# Nanobody substitutions against a LigA-domain protein

The target was an extradiol ring-cleavage dioxygenase LigAB LigA subunit domain-containing protein from Pseudomonadota, possibly represented by just one domain. The modelled site lay mostly on its helices.

Target sequence: MKSSVGSPLAIHRMIEHLISVPEDRALLKSAPEQLFTRFQVPEEHYPALLNSERDALAAIGVHGNYVVKWLIWTGRPTMPFFALSYYFDRR

The binder was a 117-residue nanobody, numbered sequentially rather than by an antibody scheme.

Starting sequence: QLQLVESGGGLVQAGGSMRLSCAASGSLTEYIDGWHRQAPGKQRELVAAIWNEVTVYLDSVKGRFTISRDNTKNTVYLQMNSLKVEDTAVYYCARLDLGTEDMDAYWGQGTQVTVSS

Predicted structure:
């Protein structure tokens, strides 16, 4: 079932699972598409997730706090710094 | 409620070293620690952050500053070497809560670092 425009429900459910079950974060490096399939993430969103593209995830409608978590978990060294600086400055 | 207390600031000559400490009272399940600084008339800026074994740094401090964490003391450190006058600022530690959707930040009150030539 596809989510409506501006409502990335499948991605949010997957991220909420990864918040609750940290053990499954290992799949982000080894087999991320197993998670995508499990949570029925639309294939059109795979590039934004696999490449950890902040602006692409935001354009899909992923909540900003979840975008930050995704960037941190997927280990983009320069991208996590800018995202963290932005969020700290606005807190 | 989580509280953060900075210590270790003071006056140091350029080229010198200083270590800042940030002791946390309270615990979170998952969080990011960061050191920030604010010089007079400038906006506050992130200097370094640490989570798990990952560290990131502001480009102007790479190679000179090191963030580290001692989980047994619930304390985060900023080792500052080769200090420059431009590093003069109030330094704040902060902890960002990753365990909730809201990602609340907790801030210390700050410690002054002054680098003289």
């Amino acid at each position: 079932m596809k989510s409506s425009v501006g409502s990335p429900l499948a991605i949010h459910r997957m991220i909420e699972h990864l918040i609750s079950v940290p053990e499954d974060r290992a799949l982000l490096k080894s087999a991320p598409e197993q998670l995508f399939t499990r949570f029925q993430v639309p294939e059109e969103h795979y590039p934004a997730l696999l490449n950890s593209e902040r602006d692409a995830l935001a354009a899909i409608g992923v909540h900003g706090n979840y975008v930050v978590k995704w960037l941190i978990w997927t280990g983009r060294p320069t991208m996590p710094f800018f995202a963290l600086s932005y969020y700290f400055d606005r807190r | 409620q989580l509280q953060l207390v900075e210590s270790g600031g003071g006056l140091v000559q350029a080229g010198g070293s200083m270590r800042l400490s940030c002791a946390a009272s309270g615990s979170l399940t998952e969080y990011i620690d960061g050191w920030h600084r604010q010089a007079p008339g400038k906006q506050r800026e992130l200097v370094a952050a640490i989570w798990n074994e990952v560290t990131v740094y502001l480009d102007s401090v790479k190679g000179r500053f090191t963030i580290s964490r001692d989980n047994t003391k619930n304390t985060v450190y900023l080792q500052m070497n080769s200090l420059k006058v431009e590093d003069t600022a109030v330094y704040y530690c902060a902890r960002l809560d990753l365990g909730t959707e809201d990602m609340d930040a907790y801030w210390g009150q700050g410690t002054q670092v002054t680098v003289s030539s």

Structures and outcomes alike were computed rather than measured, with each effect coming from a comparison of predicted interfaces. Every mutant was made from, and compared with, the best design so far, called the current lead. The starting design could not be placed reliably on the target, so its contacts were unknown.

## Mutant 1: E30Y

Tyrosine replaced glutamate in the binder's CDR1, and predicted affinity fell. The placement stayed uncertain, so no contact explained the loss.

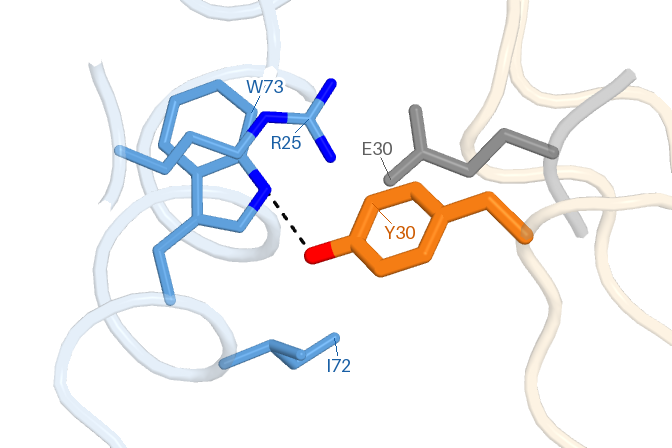
E30Y is shown with target R25, I72 and W73 (old side chain gray, new one orange, target residues blue). These views use one predicted model apiece and draw its polar contacts as dashes; a bond that most other predictions lack is treated as absent in the text.

## Mutant 2: G99E

Carrying glutamate instead of a flexible CDR3 glycine, the nanobody was predicted to bind more weakly than the current lead. No trustworthy complex emerged to show why.

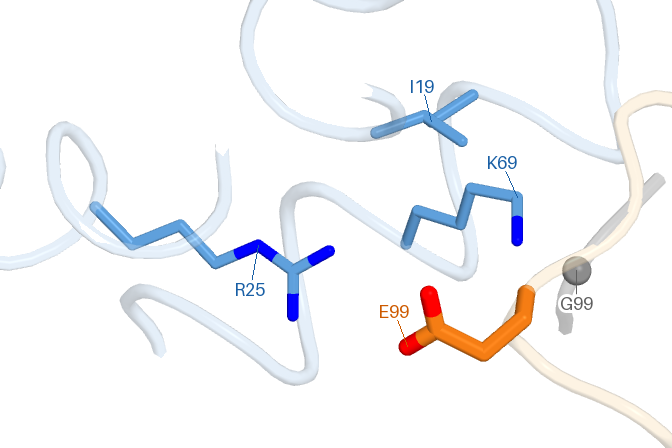
G99E is shown with target I19, R25 and K69.

## Mutant 3: I32E

When a hydrophobic CDR1 isoleucine became a charged glutamate, the complex was expected to form less readily. Its geometry remained unresolved.

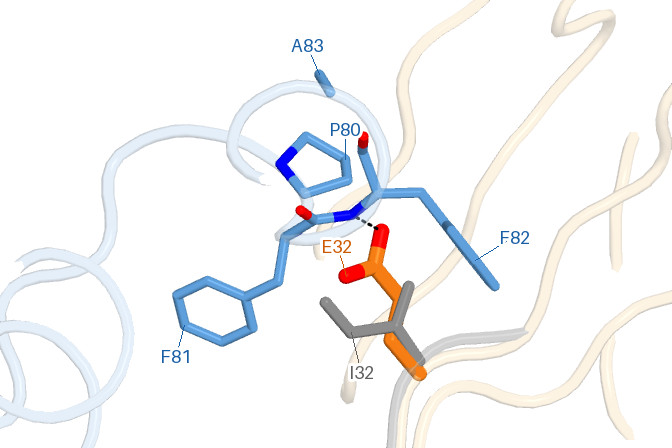
I32E is shown with target P80, F81, F82 and A83, the old binder laid onto the new pose.

## Mutant 4: W51L

A CDR2 tryptophan was reduced to leucine, and computed affinity held steady. Binder L51 rested against target I72, suggesting that a smaller hydrophobic group could serve here. The substitution was not kept.

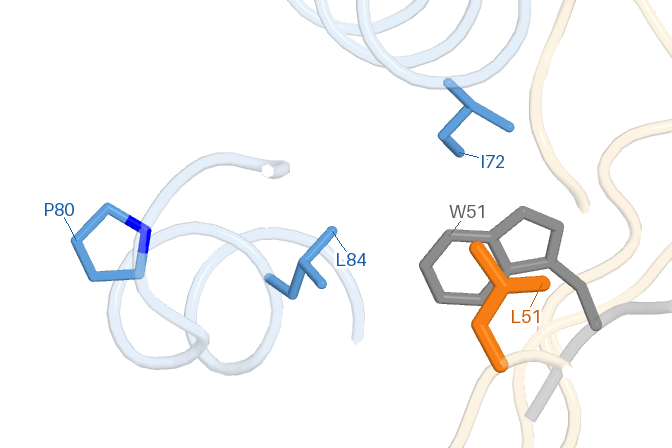
W51L is shown with target I72, P80 and L84.

## Mutant 5: E30W

With bulky tryptophan replacing the CDR1 glutamate, the mutant was modelled as a weaker binder than the current lead. Its contacts were uncertain, but both aromatic substitutions removed a negative charge, a possible shared cause.

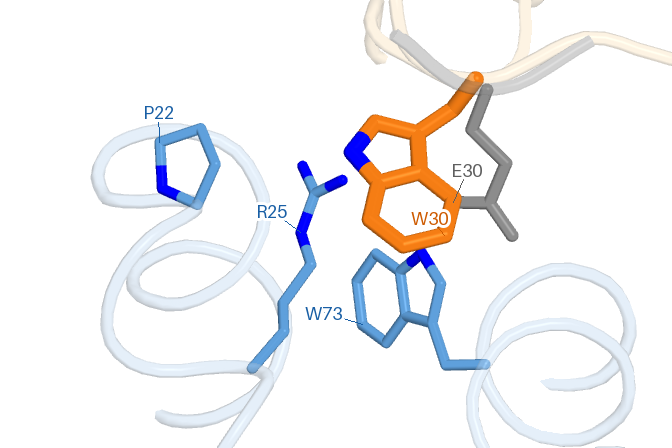
E30W is shown with target P22, R25 and W73, the old binder laid onto the new pose.

## Mutant 6: L96W

When a CDR3 leucine was enlarged to tryptophan, the complex was predicted to form about as readily. There was still no dependable interface to interpret, and leucine stayed.

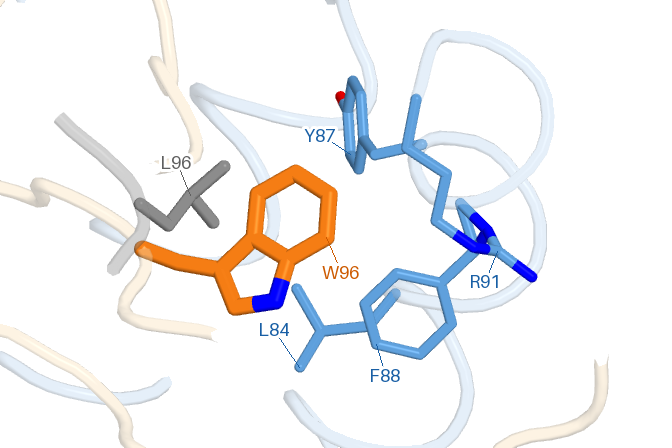
L96W is shown with target L84, Y87, F88 and R91.

## Mutant 7: V56I

Isoleucine added one carbon to a CDR2 valine, and predicted affinity was essentially unchanged. Binder I56 met target F81 and L84, chemically suitable partners that brought no evident advantage. Valine was retained.

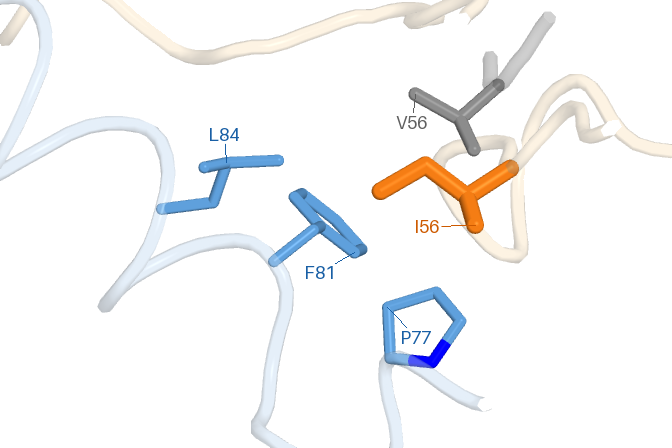
V56I is shown with target P77, F81 and L84.

## Mutant 8: L58F

Carrying phenylalanine in place of a CDR2 leucine, the nanobody was expected to bind much like the current lead. Its orientation remained unsettled, and the substitution was dropped.

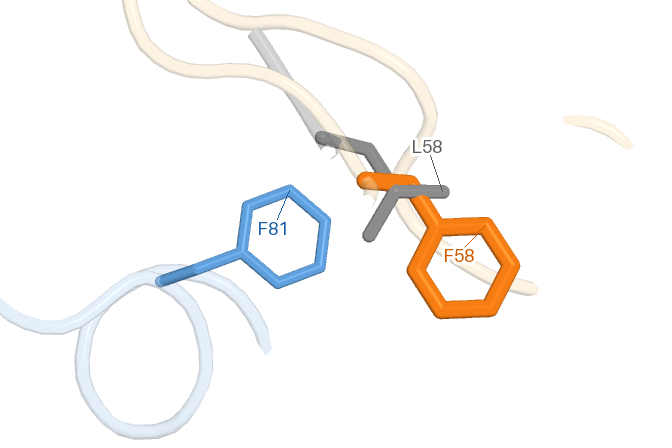
L58F is shown with target F81.

## Mutant 9: E101P

When a CDR3 glutamate became proline, the complex was predicted to form more readily, and this mutant became the current lead.

Binder P101 lay against target Y66 and made a backbone hydrogen bond to target N65. Proline restricts backbone motion and may have held the loop in a suitable shape, although removing the charge could also have helped.

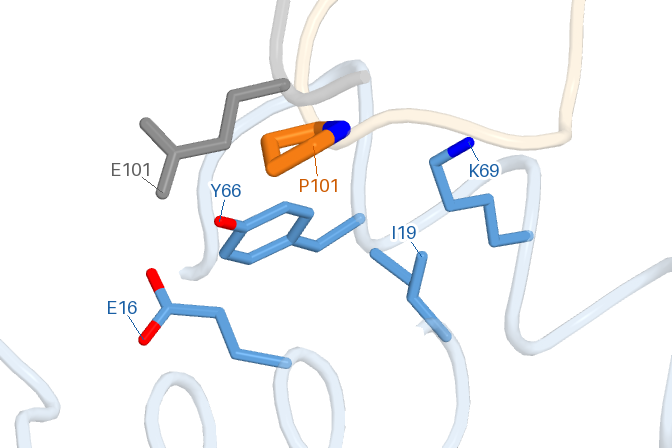
E101P is shown with target E16, I19, Y66 and K69.

## Mutant 10: G99E

In the current lead, binder G99 only grazed target I19 and K69. Glutamate was introduced in this background, and computed affinity fell sharply.

The binder could no longer be placed with confidence. Since glutamate was unfavorable in both backgrounds, the loop may have needed glycine's small size or backbone freedom.

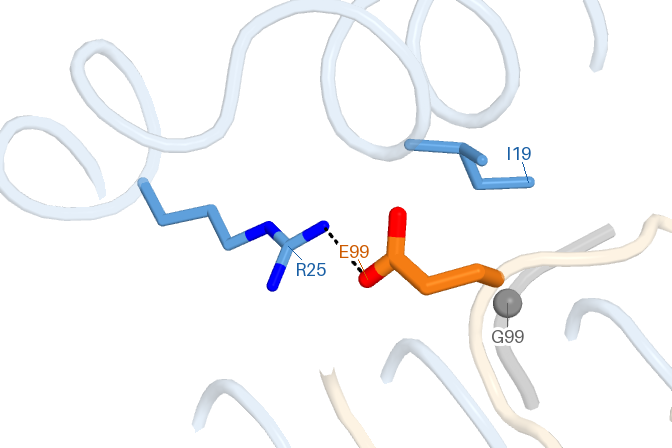
G99E is shown with target I19 and R25.

## Mutant 11: E30D

Binder E30 formed a salt bridge with target R25. Carrying aspartate, one carbon shorter, the nanobody was predicted to bind far more strongly, and E30D joined E101P in the current lead.

The salt bridge persisted while the binder shifted. Binder I32 left target I72 for P80 and L84, and the binder's framework L46 also reached L84. The shorter acid probably maintained the charge pair in an orientation that allowed better hydrophobic packing elsewhere.

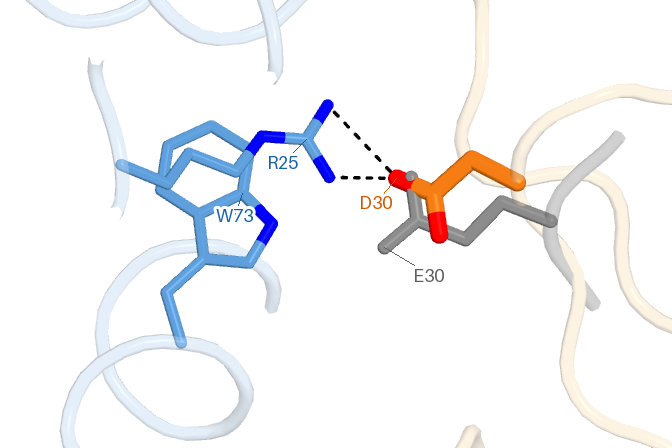
E30D is shown with target R25 and W73.

## Mutant 12: M103F

Binder M103, in CDR3, nestled among target N65, V68, K69 and Y87. With phenylalanine there, the complex was expected to form much less readily.

F103 kept the same partners, and binder L96 gained contact with target F88, so the contacts alone did not explain the loss. A rigid ring may have fitted less well than flexible methionine.

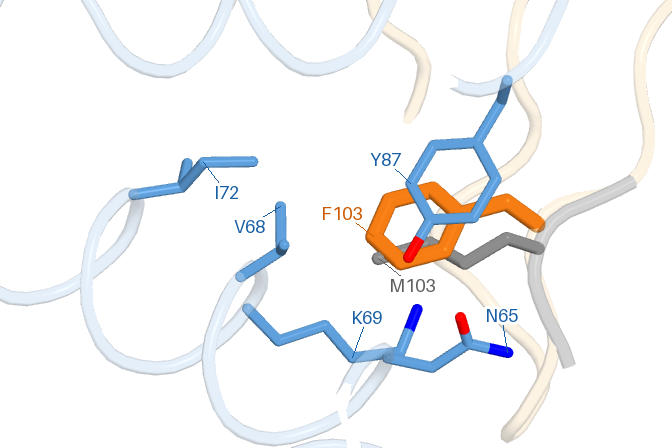
M103F is shown with target N65, V68, K69, I72 and Y87.

## Mutant 13: V56Y

Binder V56 touched target F81. Tyrosine took its place, and predicted affinity declined.

Y56 still touched F81 and binder L96 gained target F88, but binder A49 lost its contact with F81. Given that isoleucine had been tolerated earlier, the much larger ring perhaps crowded this patch.

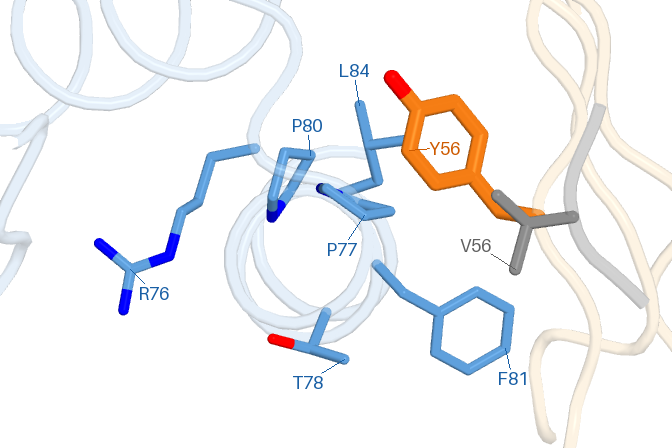
V56Y is shown with target R76, P77, T78, P80, F81 and L84.

## Mutant 14: L98I

Binder L98, in CDR3, leaned on target I72 and made a backbone hydrogen bond to target K69. Carrying the isomer isoleucine, the mutant was modelled as a stronger binder and became the current lead.

I98 kept the hydrogen bond but lost the I72 contact, while binder L96 gained target F88. Branching nearer the backbone may have settled the loop. The F88 contact was an incomplete explanation, having also appeared in the unfavorable M103F and V56Y mutants.

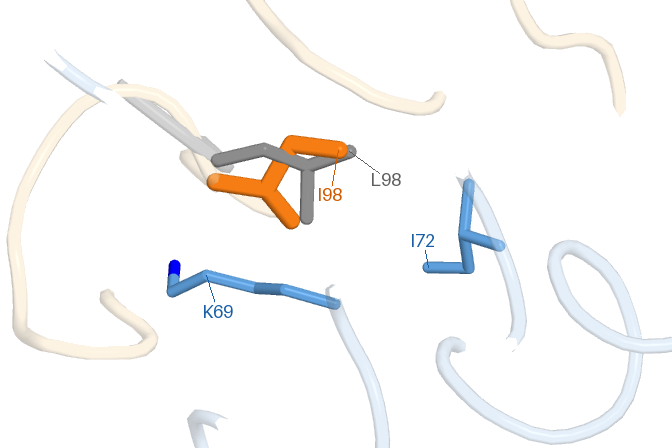
L98I is shown with target K69 and I72.

## Mutant 15: I32E

Binder I32 now sat against target P80 and L84. When it became glutamate, the complex was predicted to form far less readily.

No reliable placement remained. Burying a charge against nonpolar residues was probably costly, consistent with this substitution's earlier result.

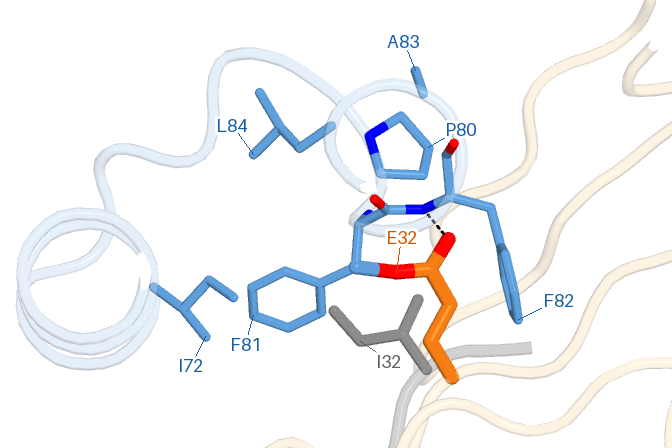
I32E is shown with target I72, P80, F81, F82, A83 and L84.

## Mutant 16: M103V

Binder M103 still spanned target N65, V68, K69 and Y87. It was shortened to valine, and computed affinity dropped steeply.

V103 reached only N65. Binder D30 gained a hydrogen bond to target W73, and binder I32 moved from target P80 to I72, while binder A49 and W51 lost target F81 and P80, respectively. Taken with M103F, this suggested that the position needed both reach and flexibility.

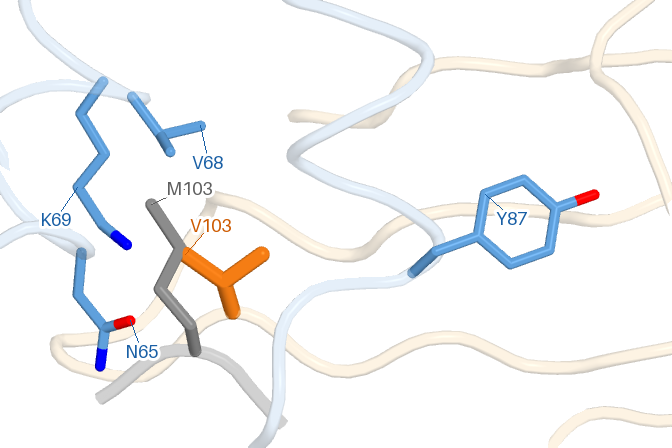
M103V is shown with target N65, V68, K69 and Y87.

## Mutant 17: D30Y

Binder D30 held the salt bridge to target R25. Carrying tyrosine instead, the nanobody was expected to bind far more weakly than the current lead.

Its position on the target became uncertain. Loss of the charge pair was the likely cause, in keeping with E30Y and E30W.

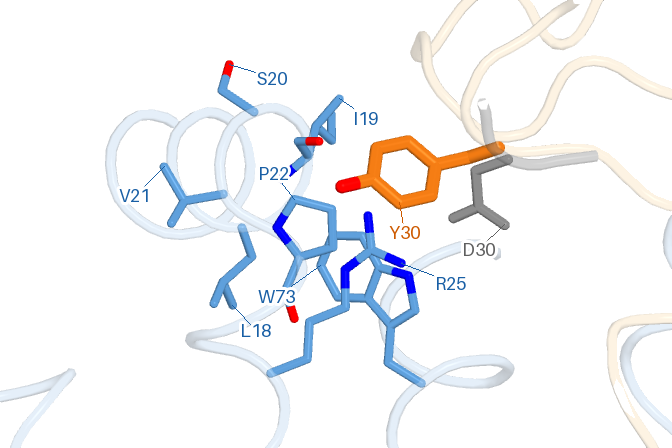
D30Y is shown with target L18, I19, S20, V21, P22, R25 and W73, the mutant laid onto the earlier design's pose.

## The final design

The best design combined E30D, L98I and E101P. It ranked far above the start, and its interface was predicted with moderate confidence.

Final sequence: QLQLVESGGGLVQAGGSMRLSCAASGSLTDYIDGWHRQAPGKQRELVAAIWNEVTVYLDSVKGRFTISRDNTKNTVYLQMNSLKVEDTAVYYCARLDIGTPDMDAYWGQGTQVTVSS

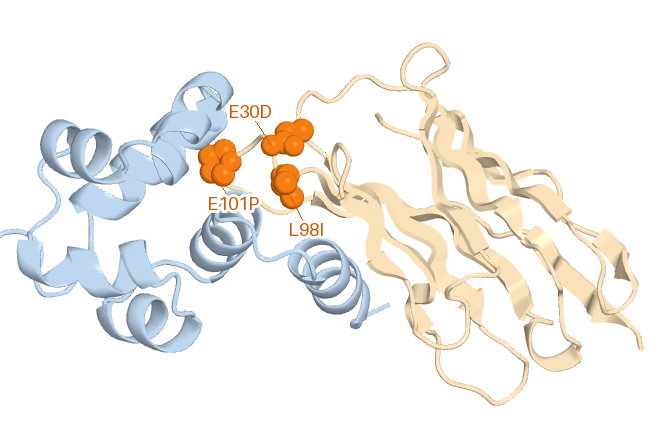
The whole final complex is shown with the target pale blue, the binder pale orange and side chains differing from the start as orange spheres.

## What this target wanted from a binder

The predictions favored a short acid at binder position 30 to pair with target R25, and a hydrophobic residue at 32 against target P80 and L84. In CDR3 they favored isoleucine at 98, glycine at 99, proline at 101 against target Y66, and long, flexible methionine at 103. Backbone hydrogen bonds linked binder I98, T100 and D102 to target K69, suggesting that loop shape mattered alongside side-chain chemistry.

Largely nonpolar contacts completed the modelled interface. Binder W51 met target I72, W73 and P80, binder V54 met target P77, and binder L46, A49 and V56 gathered around target F81. Target F88 contacted binder H36, A94, L96, A105 and W107. Most of these binder positions were never varied, although at 56 the predictions favored a modest aliphatic side chain.

The predictions argued against aromatic rings at binder position 30, glutamate at 32 or 99, tyrosine at 56, and either a rigid ring or a short branched side chain at 103.